A valine with its backbone open to pairing lay in the middle of the binding site on this target, a Roadblock/LAMTOR2 domain-containing protein from Nocardiopsis. An 82-residue minibinder was modelled against it.

Target sequence: MSSTAVSTERYLSCDGVVAAMLVDRATGQAHARSGAVSALPDPEHVADSHHLALDLALASREPAVRESVVTTDGHHVLTRAVPSPGADDALLVLVFDRARTNLALARLQADEHTAALLS

Starting binder: SEKEFISLARISIIALLPGGTLVQTNYDKPITVEELKEIIKEFLEEIEEDFGPIDLSSIHLFVNGIKIKIDGEDFDLDDLNN

Backbone model:
């Protein structure tokens, strides 16, 4: 049995989260979605943006990118690499209602839920 | 197009922060160079509100993938017109 599958549903309990998604980093395919699915970005665009972020960090001689935040008029979209059973890390995508979100708190809540999964 | 306008369908502004956080915003309207400078200033102010004070010399700033030099409190946007 595997106890390490990442569940997106628990992230809906975070303040301000309207949707959550897991994307396979290598293929750009979503393998879990929760909440207001219409608010989720295209999973292939998420993977492409993550790879672009890594390229920008390399070109800038910076360490690997840990997370990204895309801010629109109404939302923050947080993306983080998380460990996944199997071959590669997955990308956790959390969409927040910008009006209801303190971003520092949201990042801490995401850390707490991700740490709970790893335990 | 005039040299004072940036006539792109979409403008992506990216800041790569120390510690491995990348922050991005998008803007979908044609804008002037002065408007872009103001948008960048607002973006950086929001980053400081969200992430705490940031040394601007330690940030890598990009517009549509093009690295932007920060010169004191001004931005060199000449490369966007190439």
């Amino acid at each position: 049995m595997s106890s390490t599958a990442v569940s997106t549903e628990r992230y809906l309990s975070c303040d301000g989260v309207v949707a959550a998604m897991l994307v396979d980093r290598a293929t750009g395919q979503a393998h879990a979605r929760s909440g207001a699915v219409s608010a989720l970005p295209d999973p292939e665009h998420v993977a492409d943006s993550h790879h672009l972020a890594l390229d920008l960090a390399l070109a800038s001689r910076e360490p690997a990118v840990r997370e990204s935040v895309v801010t629109t008029d109404g939302h923050h979209v947080l993306t983080r690499a998380v460990p996944s059973p199997g071959a590669d890390d997955a990308l956790l995508v959390l969409v927040f209602d910008r009006a209801r979100t303190n971003l520092a708190l949201a990042r801490l809540q995401a850390d707490e839920h991700t740490a709970a999964l790893l335990s | 197009s005039e040299k004072e306008f940036i006539s792109l369908a979409r403008i992506s502004i990216i800041a790569l922060l120390p510690g491995g956080t990348l922050v991005q915003t998008n803007y979908d309207k044609p804008i002037t160079v002065e408007e872009l400078k103001e948008i960048i200033k607002e973006f950086l102010e929001e980053i400081e509100e969200d992430f705490g004070p940031i040394d601007l010399s330690s940030i890598h700033l990009f517009v549509n993938g093009i690295k932007i030099k920060i010169d004191g409190e001004d931005f060199d946007l000449d490369d966007l017109n190439n």

Every structure and outcome here was computed, and none was measured in an experiment.

That valine, target V69, belonged to a strand paired with the binder's second strand: binder G20, L22 and Q24 made backbone hydrogen bonds with target R66, E67, V69 and T71. Nearby, binder I14 and F62 rested on L56 of a target helix, while binder L16 and H60 reached target E62. From the binder's first helix, D50 and F51 met target L103.

The first mutant carried D to N at position 50, and under this substitution interaction with the target was predicted to be favoured. Both side chains lay against target L103, so shedding a charge beside a leucine, with little change in shape, may have helped. Binder G19 also gained a backbone hydrogen bond to target R66, and binder L22 reached target V65. This mutant became the incumbent, the best design so far and the base for further substitutions.

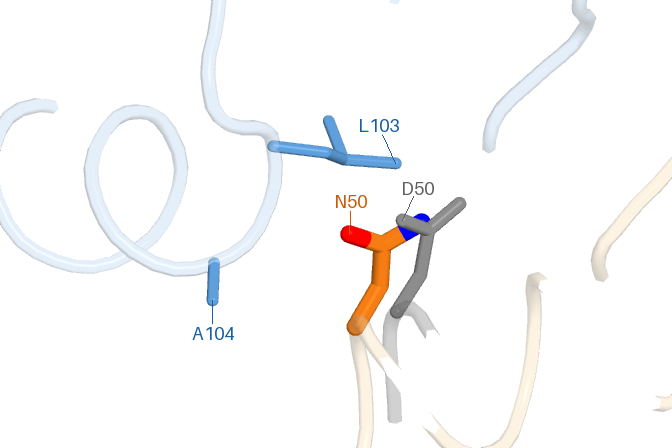
D to N at position 50 near target L103 and A104, with the old side chain gray, the new one orange and target residues blue. The close-ups each come from a single predicted structure, whose polar contacts are dashed; the text counts only contacts that most of the models share.

For I to V at position 14, N to Q at position 50 and F to V at position 62, the predicted call was far worse. Binder V14 only grazed target L56, although V62 still touched it, and binder Q50 added a hydrogen bond to the backbone of target L103. The recently gained G19 and L22 contacts vanished. Thinner hydrophobic cover over target L56 was a plausible cause, but no substitution was tested alone.

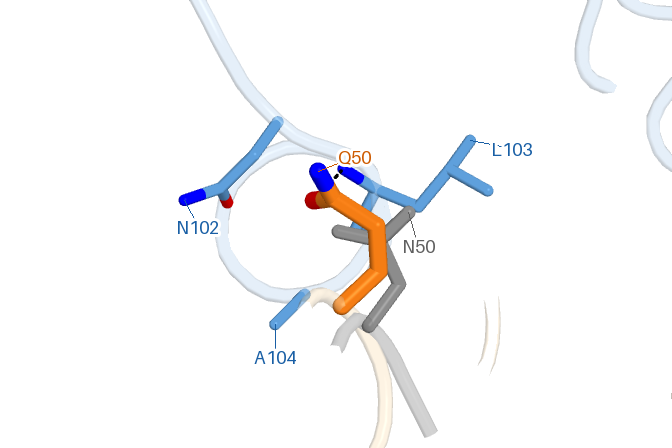
N to Q at position 50, with target N102, L103 and A104.

Carrying N to D at position 26, N to E at position 50 and H to E at position 60, the binder was expected to bind far more weakly than the incumbent. Binder D26 paired with the backbone of target T71, and binder E50 bonded to that of target A104. Binder E60 exchanged the histidine's contacts with target E62 for a salt bridge to target R61. The G19 bond and the L22 contact with target V65 were lost. The cost of desolvating added carboxylates may have outweighed the new bonds.

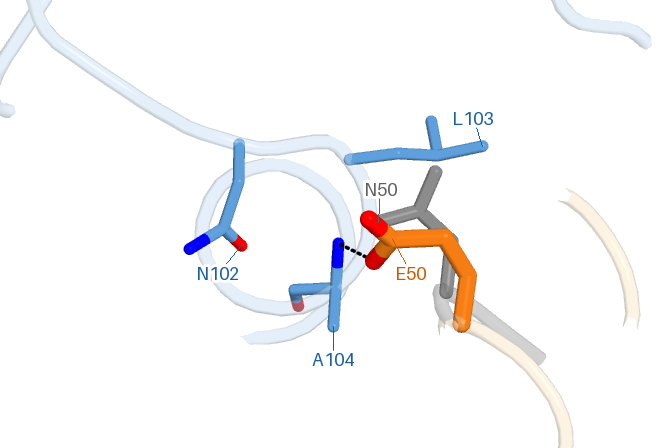
N to E at position 50, with target N102, L103 and A104.

Introduced into the incumbent, G to Q at position 20 produced a predicted loss in binding. The glutamine kept the strand pairing, lay along the target loop from P63 to R66 and bonded to the backbone of target A64, but binder G19 lost its bond to target R66. Accommodating a side chain perhaps strained a backbone suited to glycine.

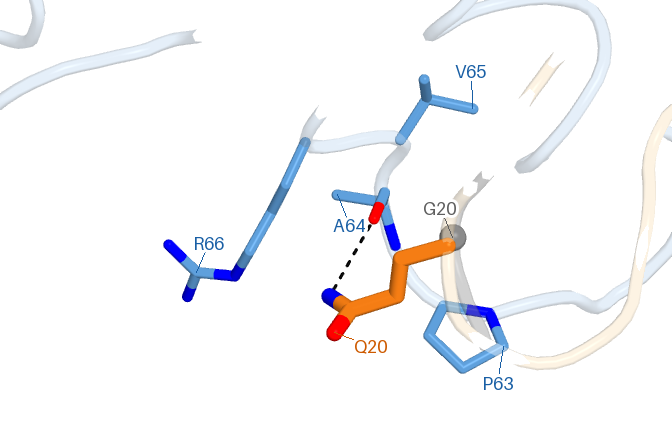
G to Q at position 20, with target P63, A64, V65 and R66.

T to I at position 25 left a weaker binder in the prediction. This second-strand threonine had hydrogen-bonded to the backbone of target T71, which isoleucine merely brushed. Both side chains are beta-branched, so the missing hydroxyl was the likely cause.

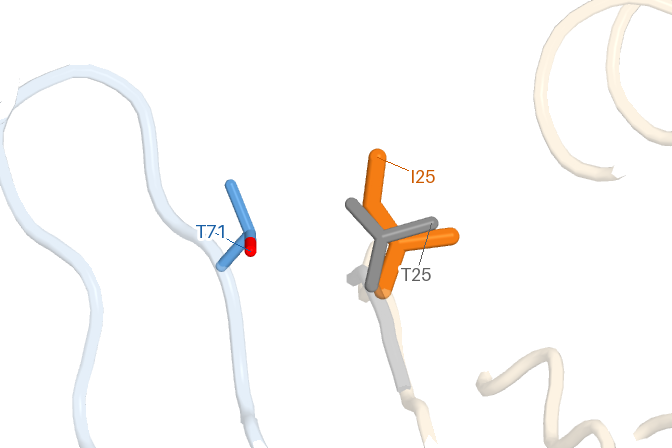
T to I at position 25, with target T71.

For I to Y at position 14, the computed change in binding was a large decrease. From the first strand, tyrosine kept contact with target L56 and added target L52, but binder G19 and L22 let go of target R66 and V65, respectively. The bulky ring may have wedged the surfaces out of alignment.

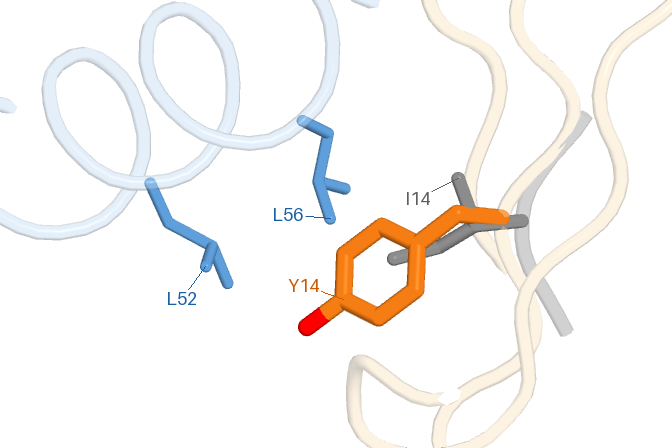
I to Y at position 14, with target L52 and L56.

Under S to N at position 7, the modelled interaction was essentially unaffected. Neither residue in this binder loop made lasting contact with the target, and the incumbent kept its serine.

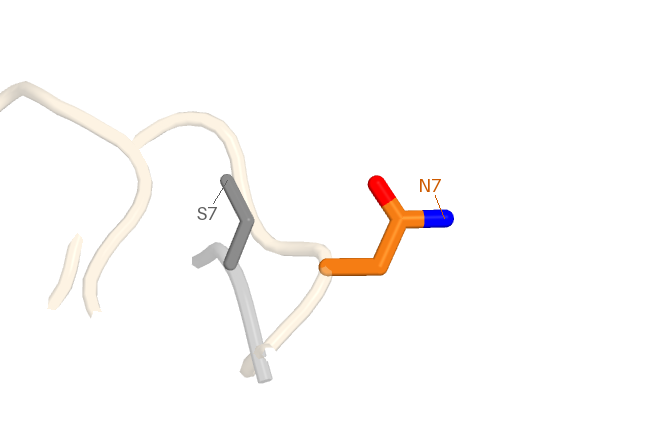
S to N at position 7, with no target residue near enough to draw.

For I to V at position 47, N to E at position 50 and H to S at position 60, the prediction came out worse. Binder position 47 stayed off the target, while binder E50 touched target H76 as well as L103. The new serine kept a hydrogen bond to target E62 but lost the histidine's contact with target S60. Binder F62 picked up that contact, and binder K67 gained a salt bridge with target E62. Restoring a charge beside target L103 may have hurt, though its effect was not isolated.

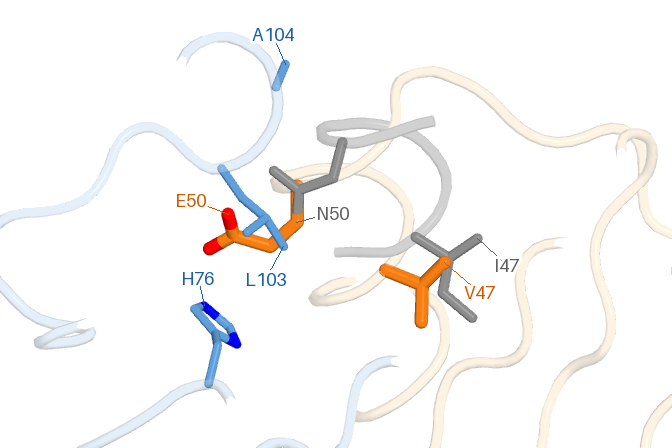
N to E at position 50 and I to V at position 47, with target H76, L103 and A104.

Carrying V to A at position 23, E to P at position 48 and L to K at position 56, the binder was expected to bind more strongly than the incumbent. Binder position 23 only skimmed target V69 before and after, and the other two had no stable target contact. However, binder F51 now settled onto target V69, while binder T21 stopped leaning on target E67 but kept its hydrogen bond. The smaller alanine may have made room for the ring, or the proline may have shifted the helix bearing it. All three substitutions passed into the new incumbent, with none individually credited.

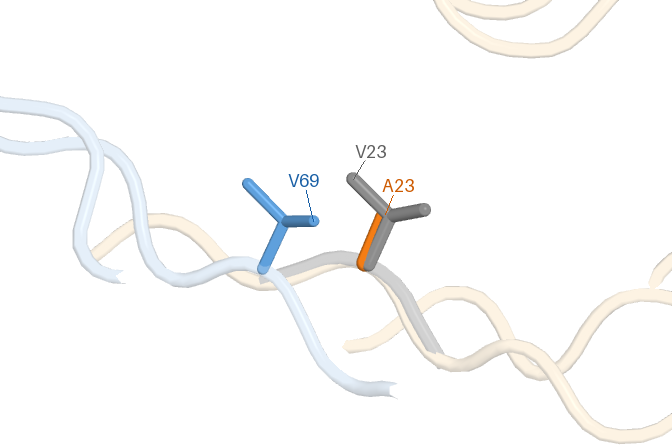
V to A at position 23, with target V69.

Introduced into this incumbent, P to K at position 30 produced a large predicted loss in binding. Neither loop residue engaged the target, yet binder L16 shifted from target E62 to target L56, and binder L22 lost target V65. Direct contacts offered no explanation; proline's rigidity may have helped hold the binder's sheet in place.

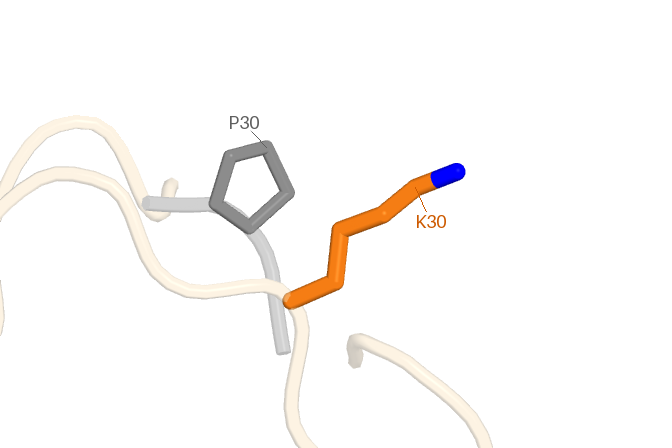
P to K at position 30, with no target residue near enough to draw.

G to F at position 20 left a far weaker binder, as modelled. Glycine had paired with target R66 and E67, but the mutant could not be placed reliably, so its contacts were unknown. Together with the glutamine result, this suggested little tolerance for a side chain beside the target loop.

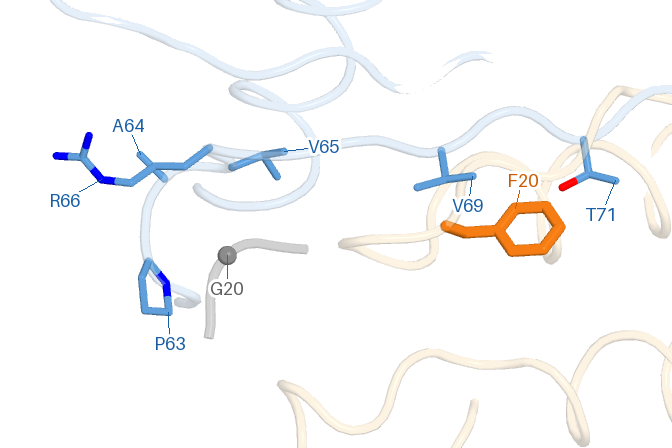
G to F at position 20, laid onto the earlier design's pose, with target P63 to R66, V69 and T71.

For T to R at position 21, L to V at position 22 and T to S at position 25, the computed change in binding was a steep decrease. The binder threonines had bonded to target E67 and T71, and binder L22 had nestled among target A53, V65 and S68. No trustworthy arrangement of the complex emerged. Shortening the leucine could have left a cavity, but any of the three might have contributed.

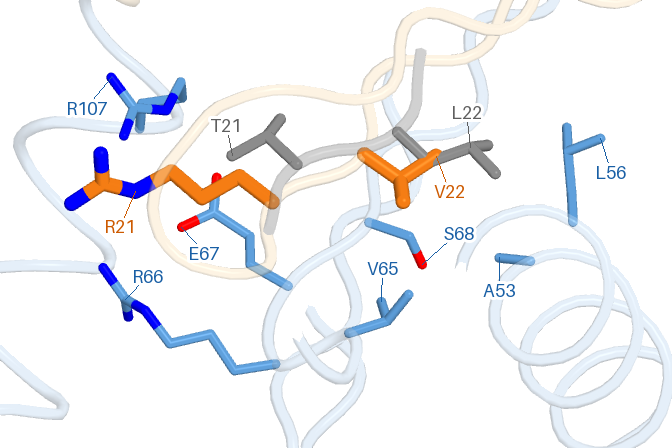
L to V at position 22 and T to R at position 21, with target A53, L56, V65 to S68 and R107.

Under F to Q at position 51, the predicted interaction was strongly disfavoured. The ring had covered target V69 and R107, whereas glutamine scarcely reached the arginine. Binder T21 gained contacts with target E67 and R107, but binder L22 lost target V65. A flexible amide probably could not replace a broad nonpolar face.

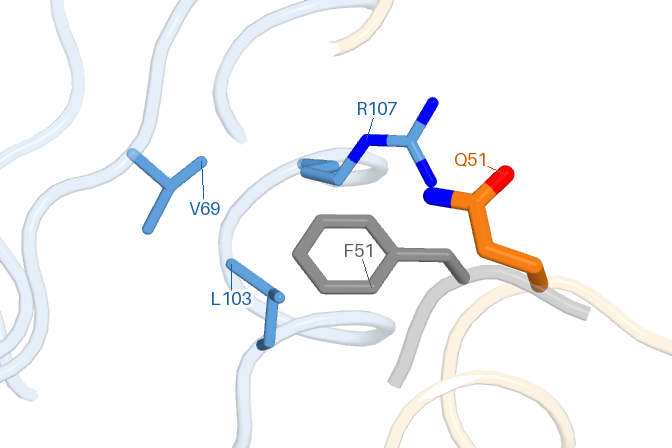
F to Q at position 51, with target V69, L103 and R107.

For V to I at position 63, the computed call was no real difference. This third-strand position had no persistent target contact with either side chain, and valine was retained.

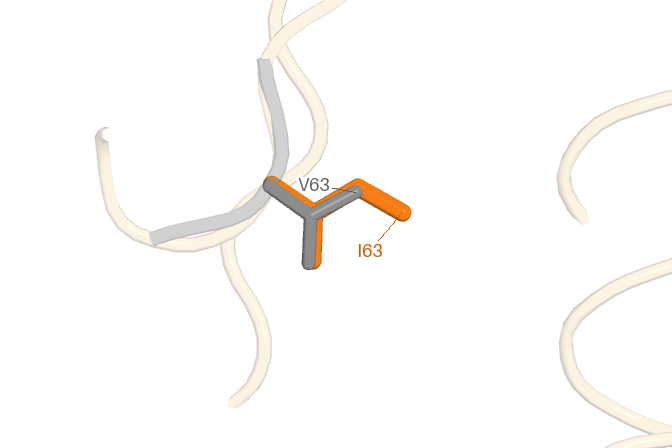
V to I at position 63, with no target residue near enough to draw.

Carrying D to P at position 79, the binder was expected to bind about as well as the incumbent. This loop position stayed off the interface, and the proline was not adopted.

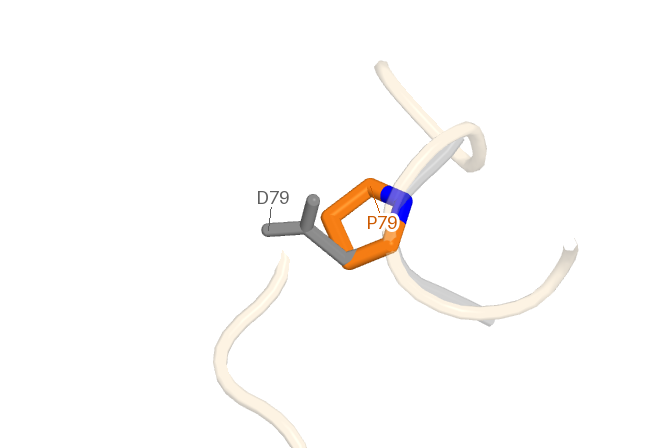
D to P at position 79, with no target residue near enough to draw.

Introduced into the incumbent, G to I at position 20 produced a large loss in modelled binding. Where glycine had paired with target R66 and E67, the mutant yielded no dependable binding geometry. As with glutamine and phenylalanine, crowding or restricted backbone angles could have been responsible.

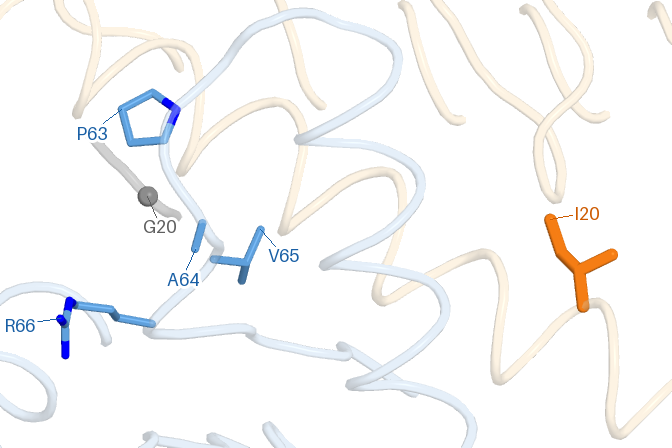
G to I at position 20, laid onto the earlier design's pose, with target P63, A64, V65 and R66.

D to N at position 71 left a roughly equal binder in the prediction. Unlike the same exchange at position 50, this one fell in a loop with no regular target contact. It was not carried forward.

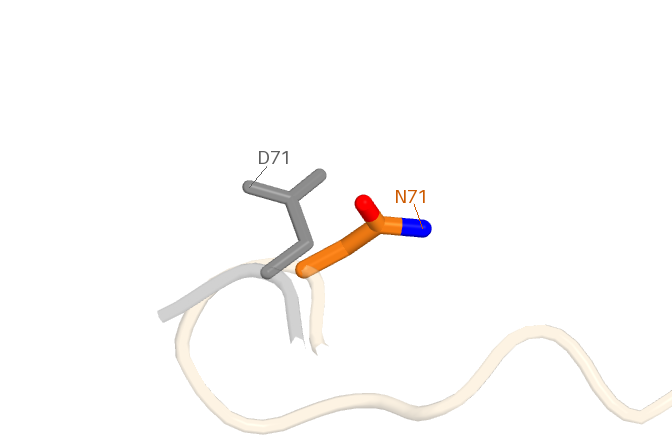
D to N at position 71, with no target residue near enough to draw.

The best design overall combined D to N at position 50 with V to A at position 23, E to P at position 48 and L to K at position 56. It was predicted to bind far better than the starting binder, with a confidently modelled interface.

Final binder: SEKEFISLARISIIALLPGGTLAQTNYDKPITVEELKEIIKEFLEEIPENFGPIDKSSIHLFVNGIKIKIDGEDFDLDDLNN

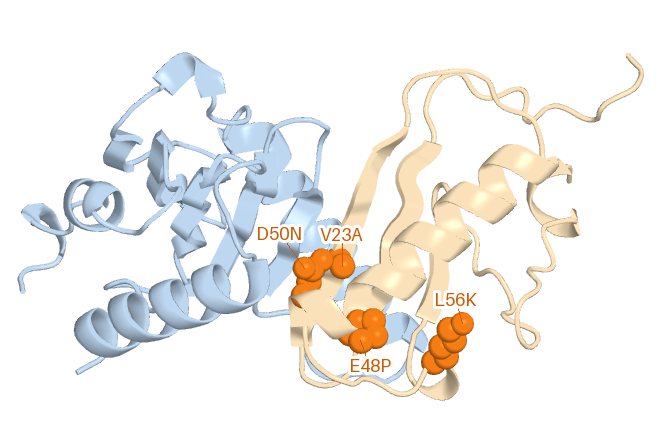
The whole final complex, with the target pale blue, the binder pale orange and side chains that differ from the start as orange spheres.

The predictions favoured a binder strand paired with target R66 to T71 through the backbones of binder G20, L22 and Q24. That strand did best with glycine at position 20 and a hydrogen-bonding threonine at 25, while binder T21 held target E67 and binder L22 filled the space by target A53 and V65. Against target L56, a medium hydrophobic side chain, isoleucine, was preferred at position 14, alongside binder F62, with binder L16 and H60 meeting target E62. On the binder helix, the predictions favoured a small neutral amide at position 50 beside target L103, and an aromatic ring at 51 over target V69 and R107.

They argued against sizeable side chains at position 20, tyrosine at 14, and loss of the hydroxyl at 25, the proline at 30 or the ring at 51. Less certainly, because these substitutions came in groups, they disfavoured shrinking positions 14, 22 and 62, replacing binder H60 and adding acidic residues along the interface.